# Minibinder designs against a Streptomyces alpha/beta hydrolase

Target, a Streptomyces alpha/beta hydrolase: MVVAHSLGTVVAYEALCAERRHRDLTLVTLGSPLGIRNLVLDRLDPAPLSGRARWPGAVRAWTNVADGSDVVALVPELAPAFGEAVRDVRVHNGTHAHDARPYLTAAETGRAIAEALGMPGA

Starting binder: GDFFDFDDENNYKKILLAIASELSSSDDPDDDDPDPEPSSVKSSSSDGIIFVSMSGGKTIVIVIDDDSISIFFSNSKFLKKDAVELVIKLLS

Co-folded model of the target and the binder:
């Protein structure tokens, strides 16, 4: 599985779009700028077609985790641009809303990881 | 339920805390170490976790599998294309 934070979500997206050897990977994005038009979304490789981004072919499940106060996650919901299969989840990280640590310790993130690894009680 | 493996749940929490701990150390602004190759890429299984964070000109890639934790760290401007290629190689 792949877990990505901040601009690392752009790296993960483009790698998973280029990946041909896998079809069943899980992607978790944390504090992602992917939905920001012009600055990020329209500059992706592959580029969106008519405002619709390509679904990464290596990915079977995508959970997107965003805090509403995270200025990098300016567009906190990715399903509108990337497809209805994206599971958009809102969290409350407290003071350092963009930091990776609050995202990684959030129960919603832990559940998405446990589900991907086949762990019981996820 | 009755097969509930409490060790498995605790294991992924430890993995998440380890990632969070490494990210705290990466916030050091003067760490300019271009050595991404601490003898540690032991990708023998596809069931691992690849973590990728790219913020403030710092790139961190952490690979977690059953028997190892590998950390790739750079304070230099890691080109997006080079980071993408690294992740593709780690997915092998």
């Amino acid at each position: 599985m792949v877990v990505a934070h901040s601009l690392g979500t752009v790296v993960a997206y483009e790698a998973l779009c280029a990946e041909r050897r896998h079809r069943d990977l899980t992607l978790v994005t944390l504090g992602s700028p992917l939905g920001i038009r012009n600055l990020v979304l329209d500059r992706l490789d592959p580029a969106p077609l008519s405002g619709r981004a390509r679904w990464p072919g290596a990915v079977r499940a995508w959970t997107n985790v965003a805090d509403g106060s995270d200025v990098v996650a300016l567009v906190p919901e990715l399903a509108p641009a990337f497809g209805e299969a994206v599971r958009d989840v809102r969290v409350h990280n407290g003071t350092h809303a963009h930091d990776a640590r609050p995202y990684l310790t959030a129960a919603e993130t832990g559940r998405a990881i446990a589900e991907a690894l086949g762990m019981p009680g996820a | 339920g009755d097969f509930f493996d409490f060790d498995d749940e605790n294991n992924y929490k430890k993995i998440l805390l380890a990632i969070a701990s490494e990210l705290s150390s990466s916030d050091d602004p003067d760490d300019d170490d271009p050595d991404p190759e601490p003898s540690s890429v032991k990708s023998s299984s596809s069931d691992g976790i690849i973590f990728v964070s790219m913020s403030g000109g710092k790139t961190i890639v952490i690979v977690i599998d059953d028997d190892s934790i590998s950390i790739f760290f750079s304070n230099s401007k890691f080109l997006k294309k080079d980071a993408v290629e690294l992740v593709i190689k780690l997915l092998s």

All structures and binding effects here are computed, and however plausible, none has been measured.

## L16I and S53H

L16, in the binder's first helix, rests against target I113, while S53, in its interface strand, touches and hydrogen-bonds to target H5. With both replaced, the design is expected to be a weaker binder. No reliable bound arrangement emerges, so neither replacement can be singled out. The starting sequence remains the incumbent, the best design so far.

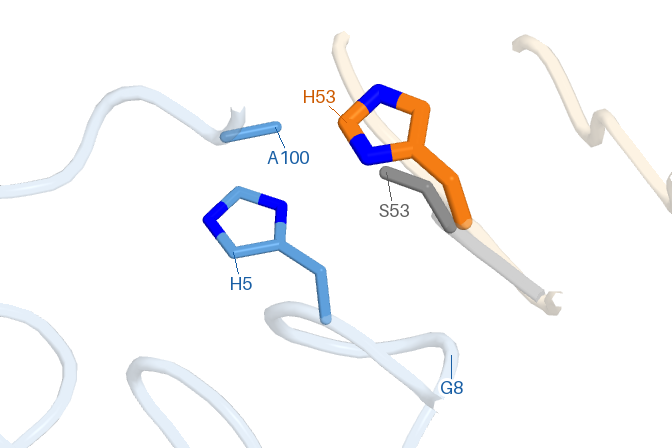
S53H near target H5, G8 and A100, with the old side chain gray, the new one orange and target residues blue. Each close-up shows one of several predicted models, with close polar atoms joined by dashes; the text follows the consensus of the predictions, so the two can differ.

## I19R and V87E

Binder I19, in the first helix, contacts target L104, and V87, in the second, contacts target A15. The modelled interface deteriorates, and the replacements are dropped. The binder's placement becomes uncertain, plausibly because both introduce a charge opposite a nonpolar partner.

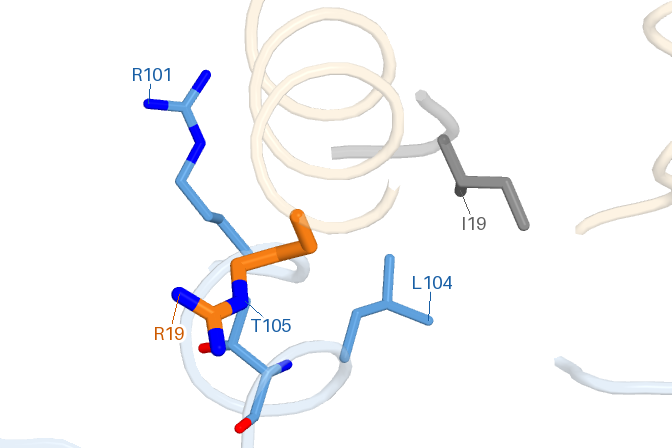
I19R, overlaid on the earlier design's pose, with target R101, L104 and T105.

## Y12A

Y12 extends from the binder's first helix onto target G110, A114 and M119. The alanine design is expected to be a stronger binder and becomes the incumbent. A12 only grazes target I113 and L117, and binder L23 and S24 lose their contacts with target A100 and R101. These losses do not explain the gain, although removing a bulky ring may let the helix settle differently.

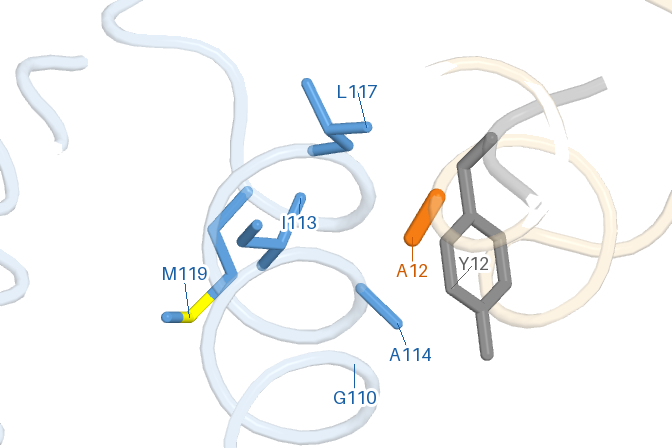
Y12A with target G110, I113, A114, L117 and M119.

## S53H

Binder S53 lies against target H5 and hydrogen-bonds to it. With histidine as the only replacement, the design is expected to be a much weaker binder, and serine stays. No dependable pose is found. The larger ring may be hard to accommodate beside the paired strands in this sequence.

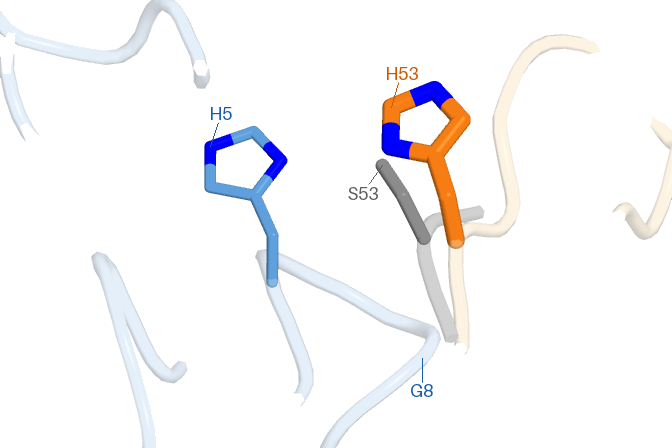
S53H with target H5 and G8.

## G48K and M54I

In the binder's strand, G48 pairs through its backbone with target M1. M54 makes backbone hydrogen bonds to target S6 and L7 and touches L7, G8 and V11. The modelled interface improves, and both replacements are carried forward. The new residues keep the same partners, while binder V52 loses target V11, so contacts offer no clear explanation. Removing a flexible glycine and adding a beta-branched isoleucine could each steady the strand.

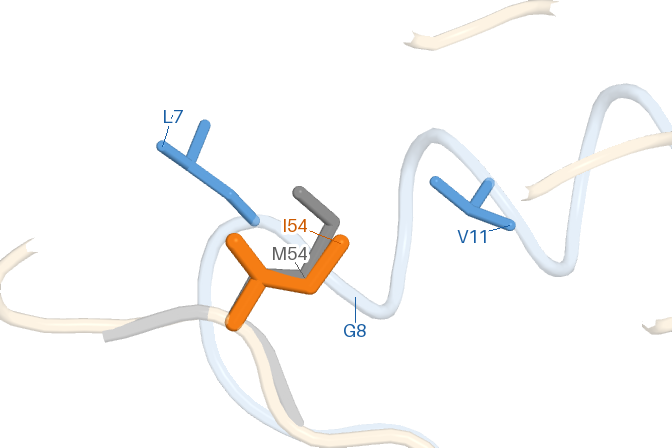
M54I with target L7, G8 and V11.

## S53H, S55E and S92N

Binder S53 hydrogen-bonds to target H5, nearby S55 brushes target H5, S6 and H98, and the terminal S92 brushes target R21. Weaker binding is predicted, leaving the incumbent in place.

The binder shifts. H53 keeps the bond to H5, E55 has no lasting partner, and N92 touches R21 and hydrogen-bonds to target E19 and H22. However, binder I54 loses its backbone bonds to target S6 and L7, and I88 loses its bond to R21. These losses may outweigh the new terminal contacts.

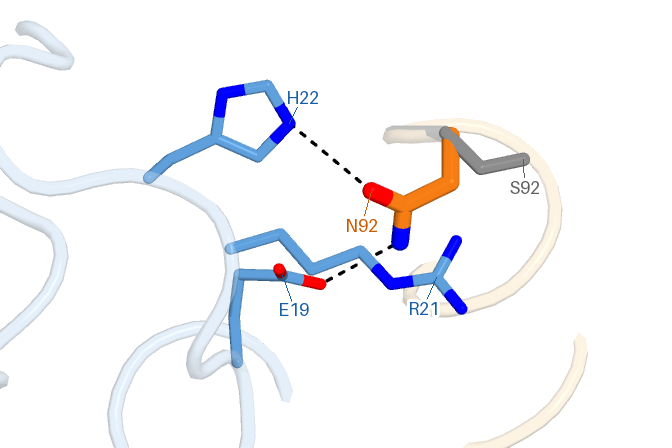
S92N with target E19, R21 and H22.

## L16I, A20I and D47F

In the incumbent, L16 and A20 of the first helix make no persistent target contact, and D47, early in the strand, only skims target L117. This design is expected to be a stronger binder, and all three replacements are kept.

I16 now meets target L104 and I113, I20 meets R101 and L104, and F47 lies against L117. Binder D8 and I15 also reach L117, with D8 adding A114, while binder I49 loses L117. Fuller coverage of this largely nonpolar helical surface probably accounts for the gain, though no single replacement can be credited.

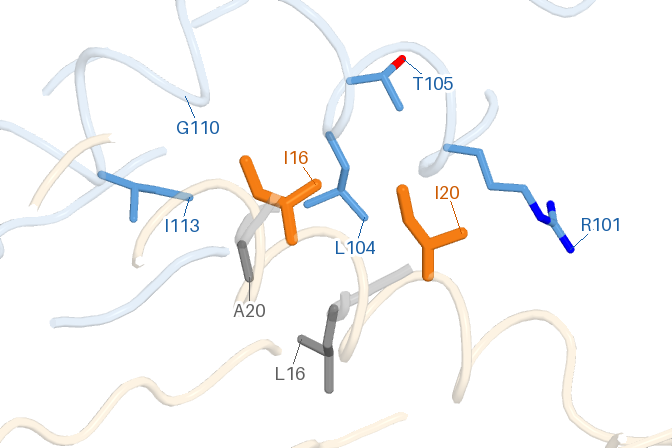
L16I and A20I with target R101, L104, T105, G110 and I113.

## A83L

A83, in the binder's second helix, touches target V11. Leucine leaves predicted binding essentially unchanged and is not adopted. It touches the same valine and finds no further partner, suggesting that the extra bulk is tolerated but unused.

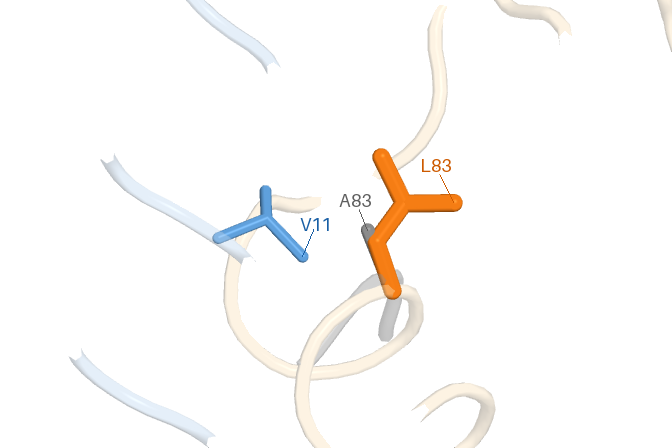
A83L with target V11.

## S24E and S92N

S24, in the binder's first helix, and the terminal S92 lightly touch target R101 and R21, respectively. The modelled interface neither improves nor deteriorates, so the incumbent stands. E24 forms a salt bridge with R101, and N92 contacts R21 and hydrogen-bonds to target E19 and H22, but binder I88 loses its backbone bond to R21. Polar bonds at the rim may gain little because they compete with water.

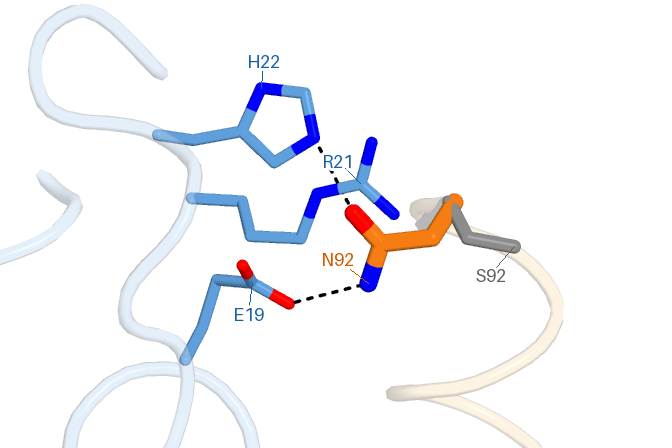
S92N with target E19, R21 and H22.

## F4V and I20R

F4, in the binder's N-terminal loop, covers target R111, A114 and E115, and helical I20 contacts target R101 and L104. The design is expected to be a weaker binder and is set aside. V4 makes no stable contact, and R20 retains only L104. Valine is probably too short to stand in for the ring, and arginine may be repelled by R101, but their shares are unresolved.

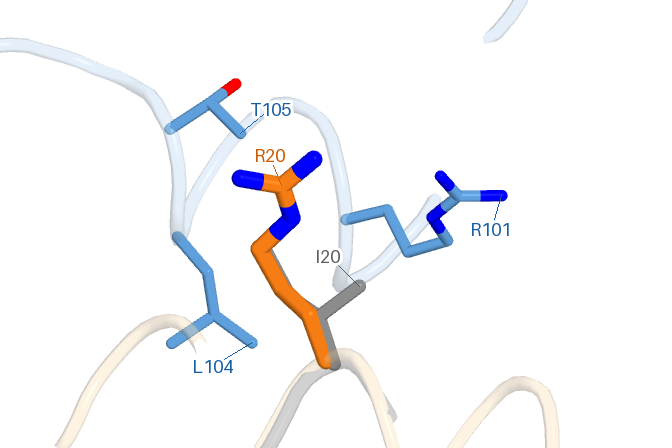
I20R with target R101, L104 and T105.

## I49V, S53H and I88L

In the binder's strand, I49 touches target M1 and S53 hydrogen-bonds to target H5. I88, in the second helix, touches target A15 and has a backbone hydrogen bond with R21. Predicted binding is about the same, and nothing is carried forward.

V49 and H53 make only glancing contacts, and binder I54 loses its backbone bonds to target H5, S6 and L7. Meanwhile L88 adds target A18 and E19, and binder L91 reaches target L16. Better helix packing may offset the looser strand.

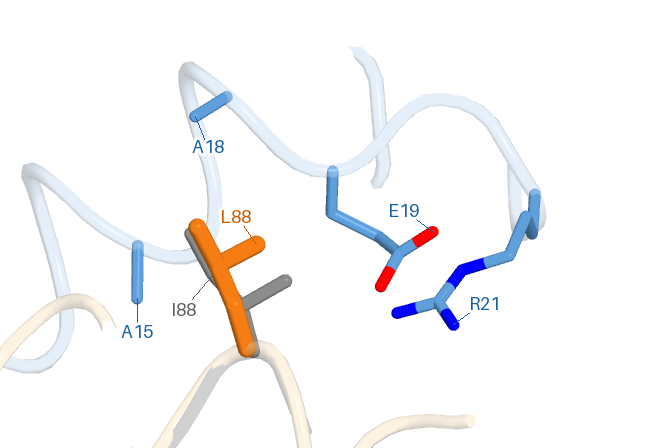
I88L with target A15, A18, E19 and R21.

## S24E and S53H

Binder S24 grazes target R101, while S53 both touches and hydrogen-bonds to target H5. The modelled interface holds level, and the incumbent is retained. E24 forms its salt bridge and H53 bonds to H5. Binder V52 and L91 gain target A4 and L16, but I54 again loses its backbone bonds to target H5, S6 and L7. Histidine at 53 thus seems to disturb the end of the strand, at a cost that depends on the surrounding sequence.

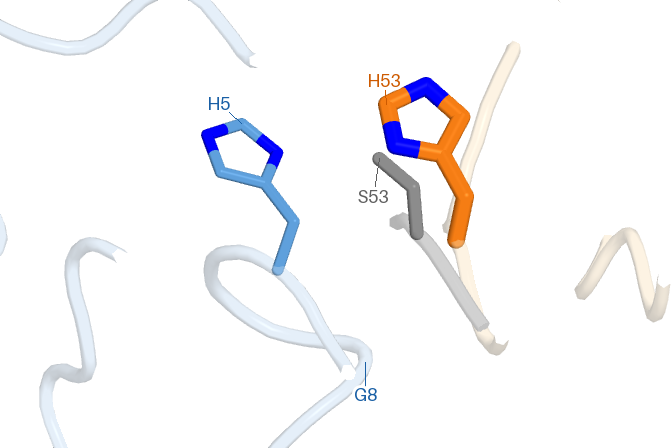
S53H with target H5 and G8.

## I19M, I20K and A83M

Binder I19 and I20 share target L104, I20 also reaches R101, and A83 touches target V11. Binding is expected to be comparable, and the incumbent stays. M19 only skims L104, K20 has no consistent partner, and M83 keeps V11. Binder D8 loses target A114 and L117, and A12 loses I113, while I49 regains L117. The contacts do not explain why these losses cost so little.

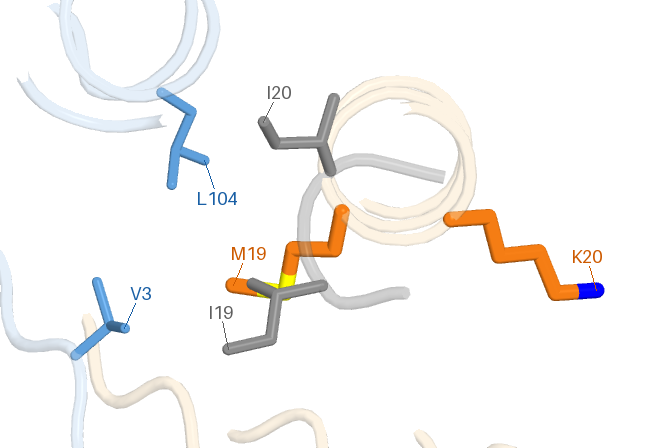
I20K and I19M with target V3 and L104, the earlier binder overlaid on the new pose.

## I16F

I16, in the binder's first helix, sits against target L104 and I113. With phenylalanine the modelled interface deteriorates, so isoleucine is kept. F16 has the same partners, but binder D8 loses target A114 and L117, and A12 loses I113, while I49 picks up L117. The ring may displace the start of the helix, although similar losses were tolerated in the preceding design.

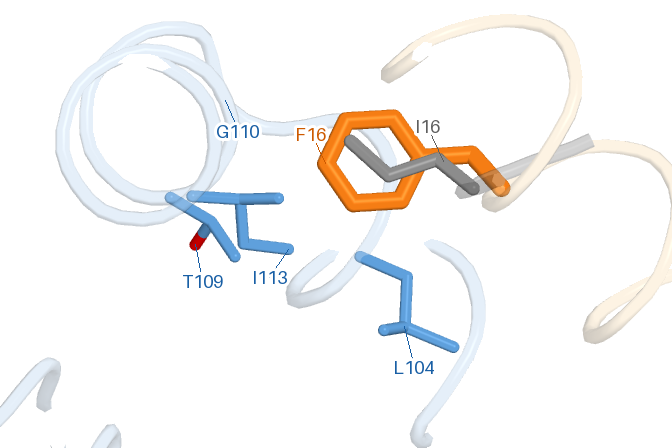
I16F with target L104, T109, G110 and I113.

## K48R, I50F and I88V

Binder K48 pairs through its backbone with target M1, and I50 with M1 and V3. Helical I88 touches target A15 and has a backbone bond with R21. This design is expected to be a much weaker binder and is discarded. All those interactions persist, F50 adds target V2, and binder S92 gains a hydrogen bond to R21, so the contacts leave the drop unexplained. Altered packing within the binder is one possibility.

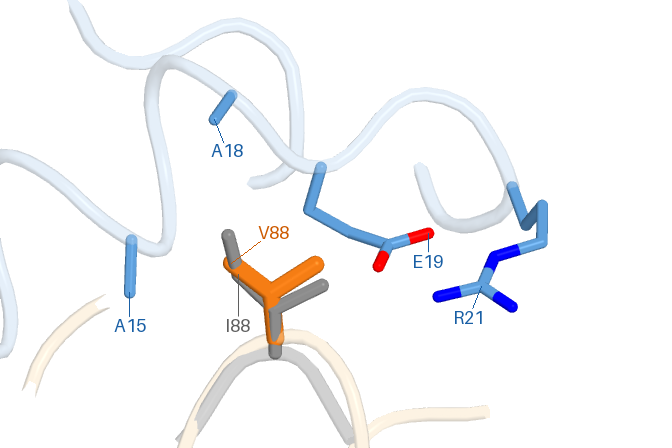
I88V with target A15, A18, E19 and R21.

## D8K and I54N

D8, in the binder's first helix, touches target A114 and L117. Strand residue I54 contacts target L7 and G8 and makes backbone bonds to H5, S6 and L7. The modelled interface deteriorates, and neither replacement is kept. K8 trades A114 for target G118, while N54 loses G8 and the bond to H5. Polar asparagine probably suits this nonpolar spot less well than isoleucine or methionine, though K8 may contribute.

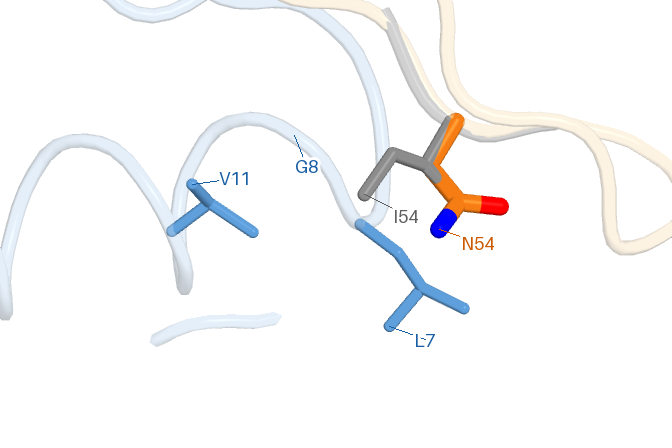
I54N with target L7, G8 and V11.

## I15R, S55A and K80I

Binder I15 rests on target L117, and S55 brushes target H5, S6 and H98. K80, in the second helix, lies against target E14 and forms a salt bridge with it. The design is expected to be a weaker binder than the incumbent, which is retained.

The pose moves. R15 merely grazes target L104, A55 remains marginal, and I80 exchanges E14 for target V11. Binder D8 and A12 also lose target contacts. Giving up both a charge pair and nonpolar cover of L117 is a likely cause.

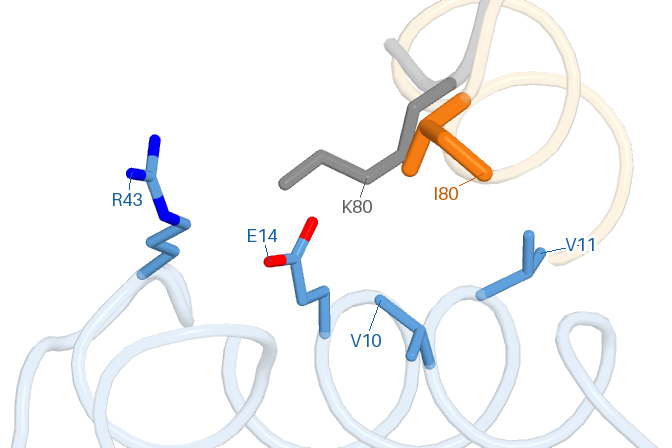
K80I with target V10, V11, E14 and R43.

## D8I and V84M

Binder D8 touches target A114 and L117, and V84, in the second helix, nestles among target V11, E14 and A15. The modelled interface deteriorates sharply, and the replacements are not adopted. I8 keeps its partners and adds target G118, whereas M84 loses V11. Methionine may fit poorly where compact valine sat, but removing the aspartate could also matter.

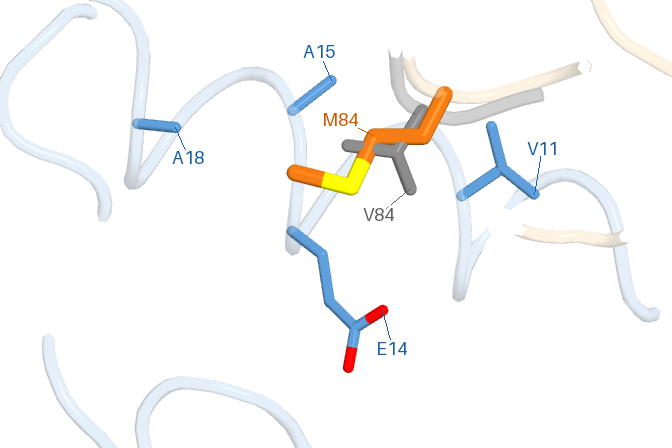
V84M with target V11, E14, A15 and A18.

## Y12A, L16I, A20I, D47F, G48K and M54I combined

The best design overall carries these six replacements. It is expected to be a much stronger binder than the starting sequence, and its interface is modelled with confidence.

Final binder: GDFFDFDDENNAKKIILAIISELSSSDDPDDDDPDPEPSSVKSSSSFKIIFVSISGGKTIVIVIDDDSISIFFSNSKFLKKDAVELVIKLLS

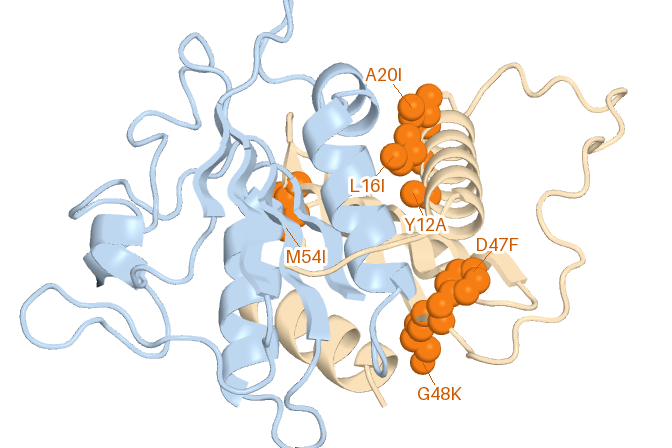
The final complex, with the target pale blue, the binder pale orange and side chains that differ from the start as orange spheres.

The predictions favor a binder strand, residues 48 to 54, whose backbone pairs with target M1, V3, H5 and L7. Its side chains are mostly nonpolar, with F51 against target V3, H5 and L104, and I54 against L7 and G8. Small, polar serine is preferred at 53, where no histidine design improves on its incumbent.

On one side, the models favor nonpolar cover of target L104, I113, A114 and L117, supplied by isoleucines at binder positions 15, 16, 19 and 20 and phenylalanines at 4 and 47. Size matters, since single replacements favor alanine over tyrosine at 12 and isoleucine over phenylalanine at 16. On the other side, binder V84, V87 and I88 provide branched side chains against the target helix bearing V11 and A15, while K80 complements target E14.

Arginine at binder positions 15, 19 or 20, glutamate at 87, asparagine at 54 and methionine at 84 are best avoided, though each appears only alongside other replacements. Extra bulk at 83 and added polar bonds from 24 and 92 bring no predicted benefit.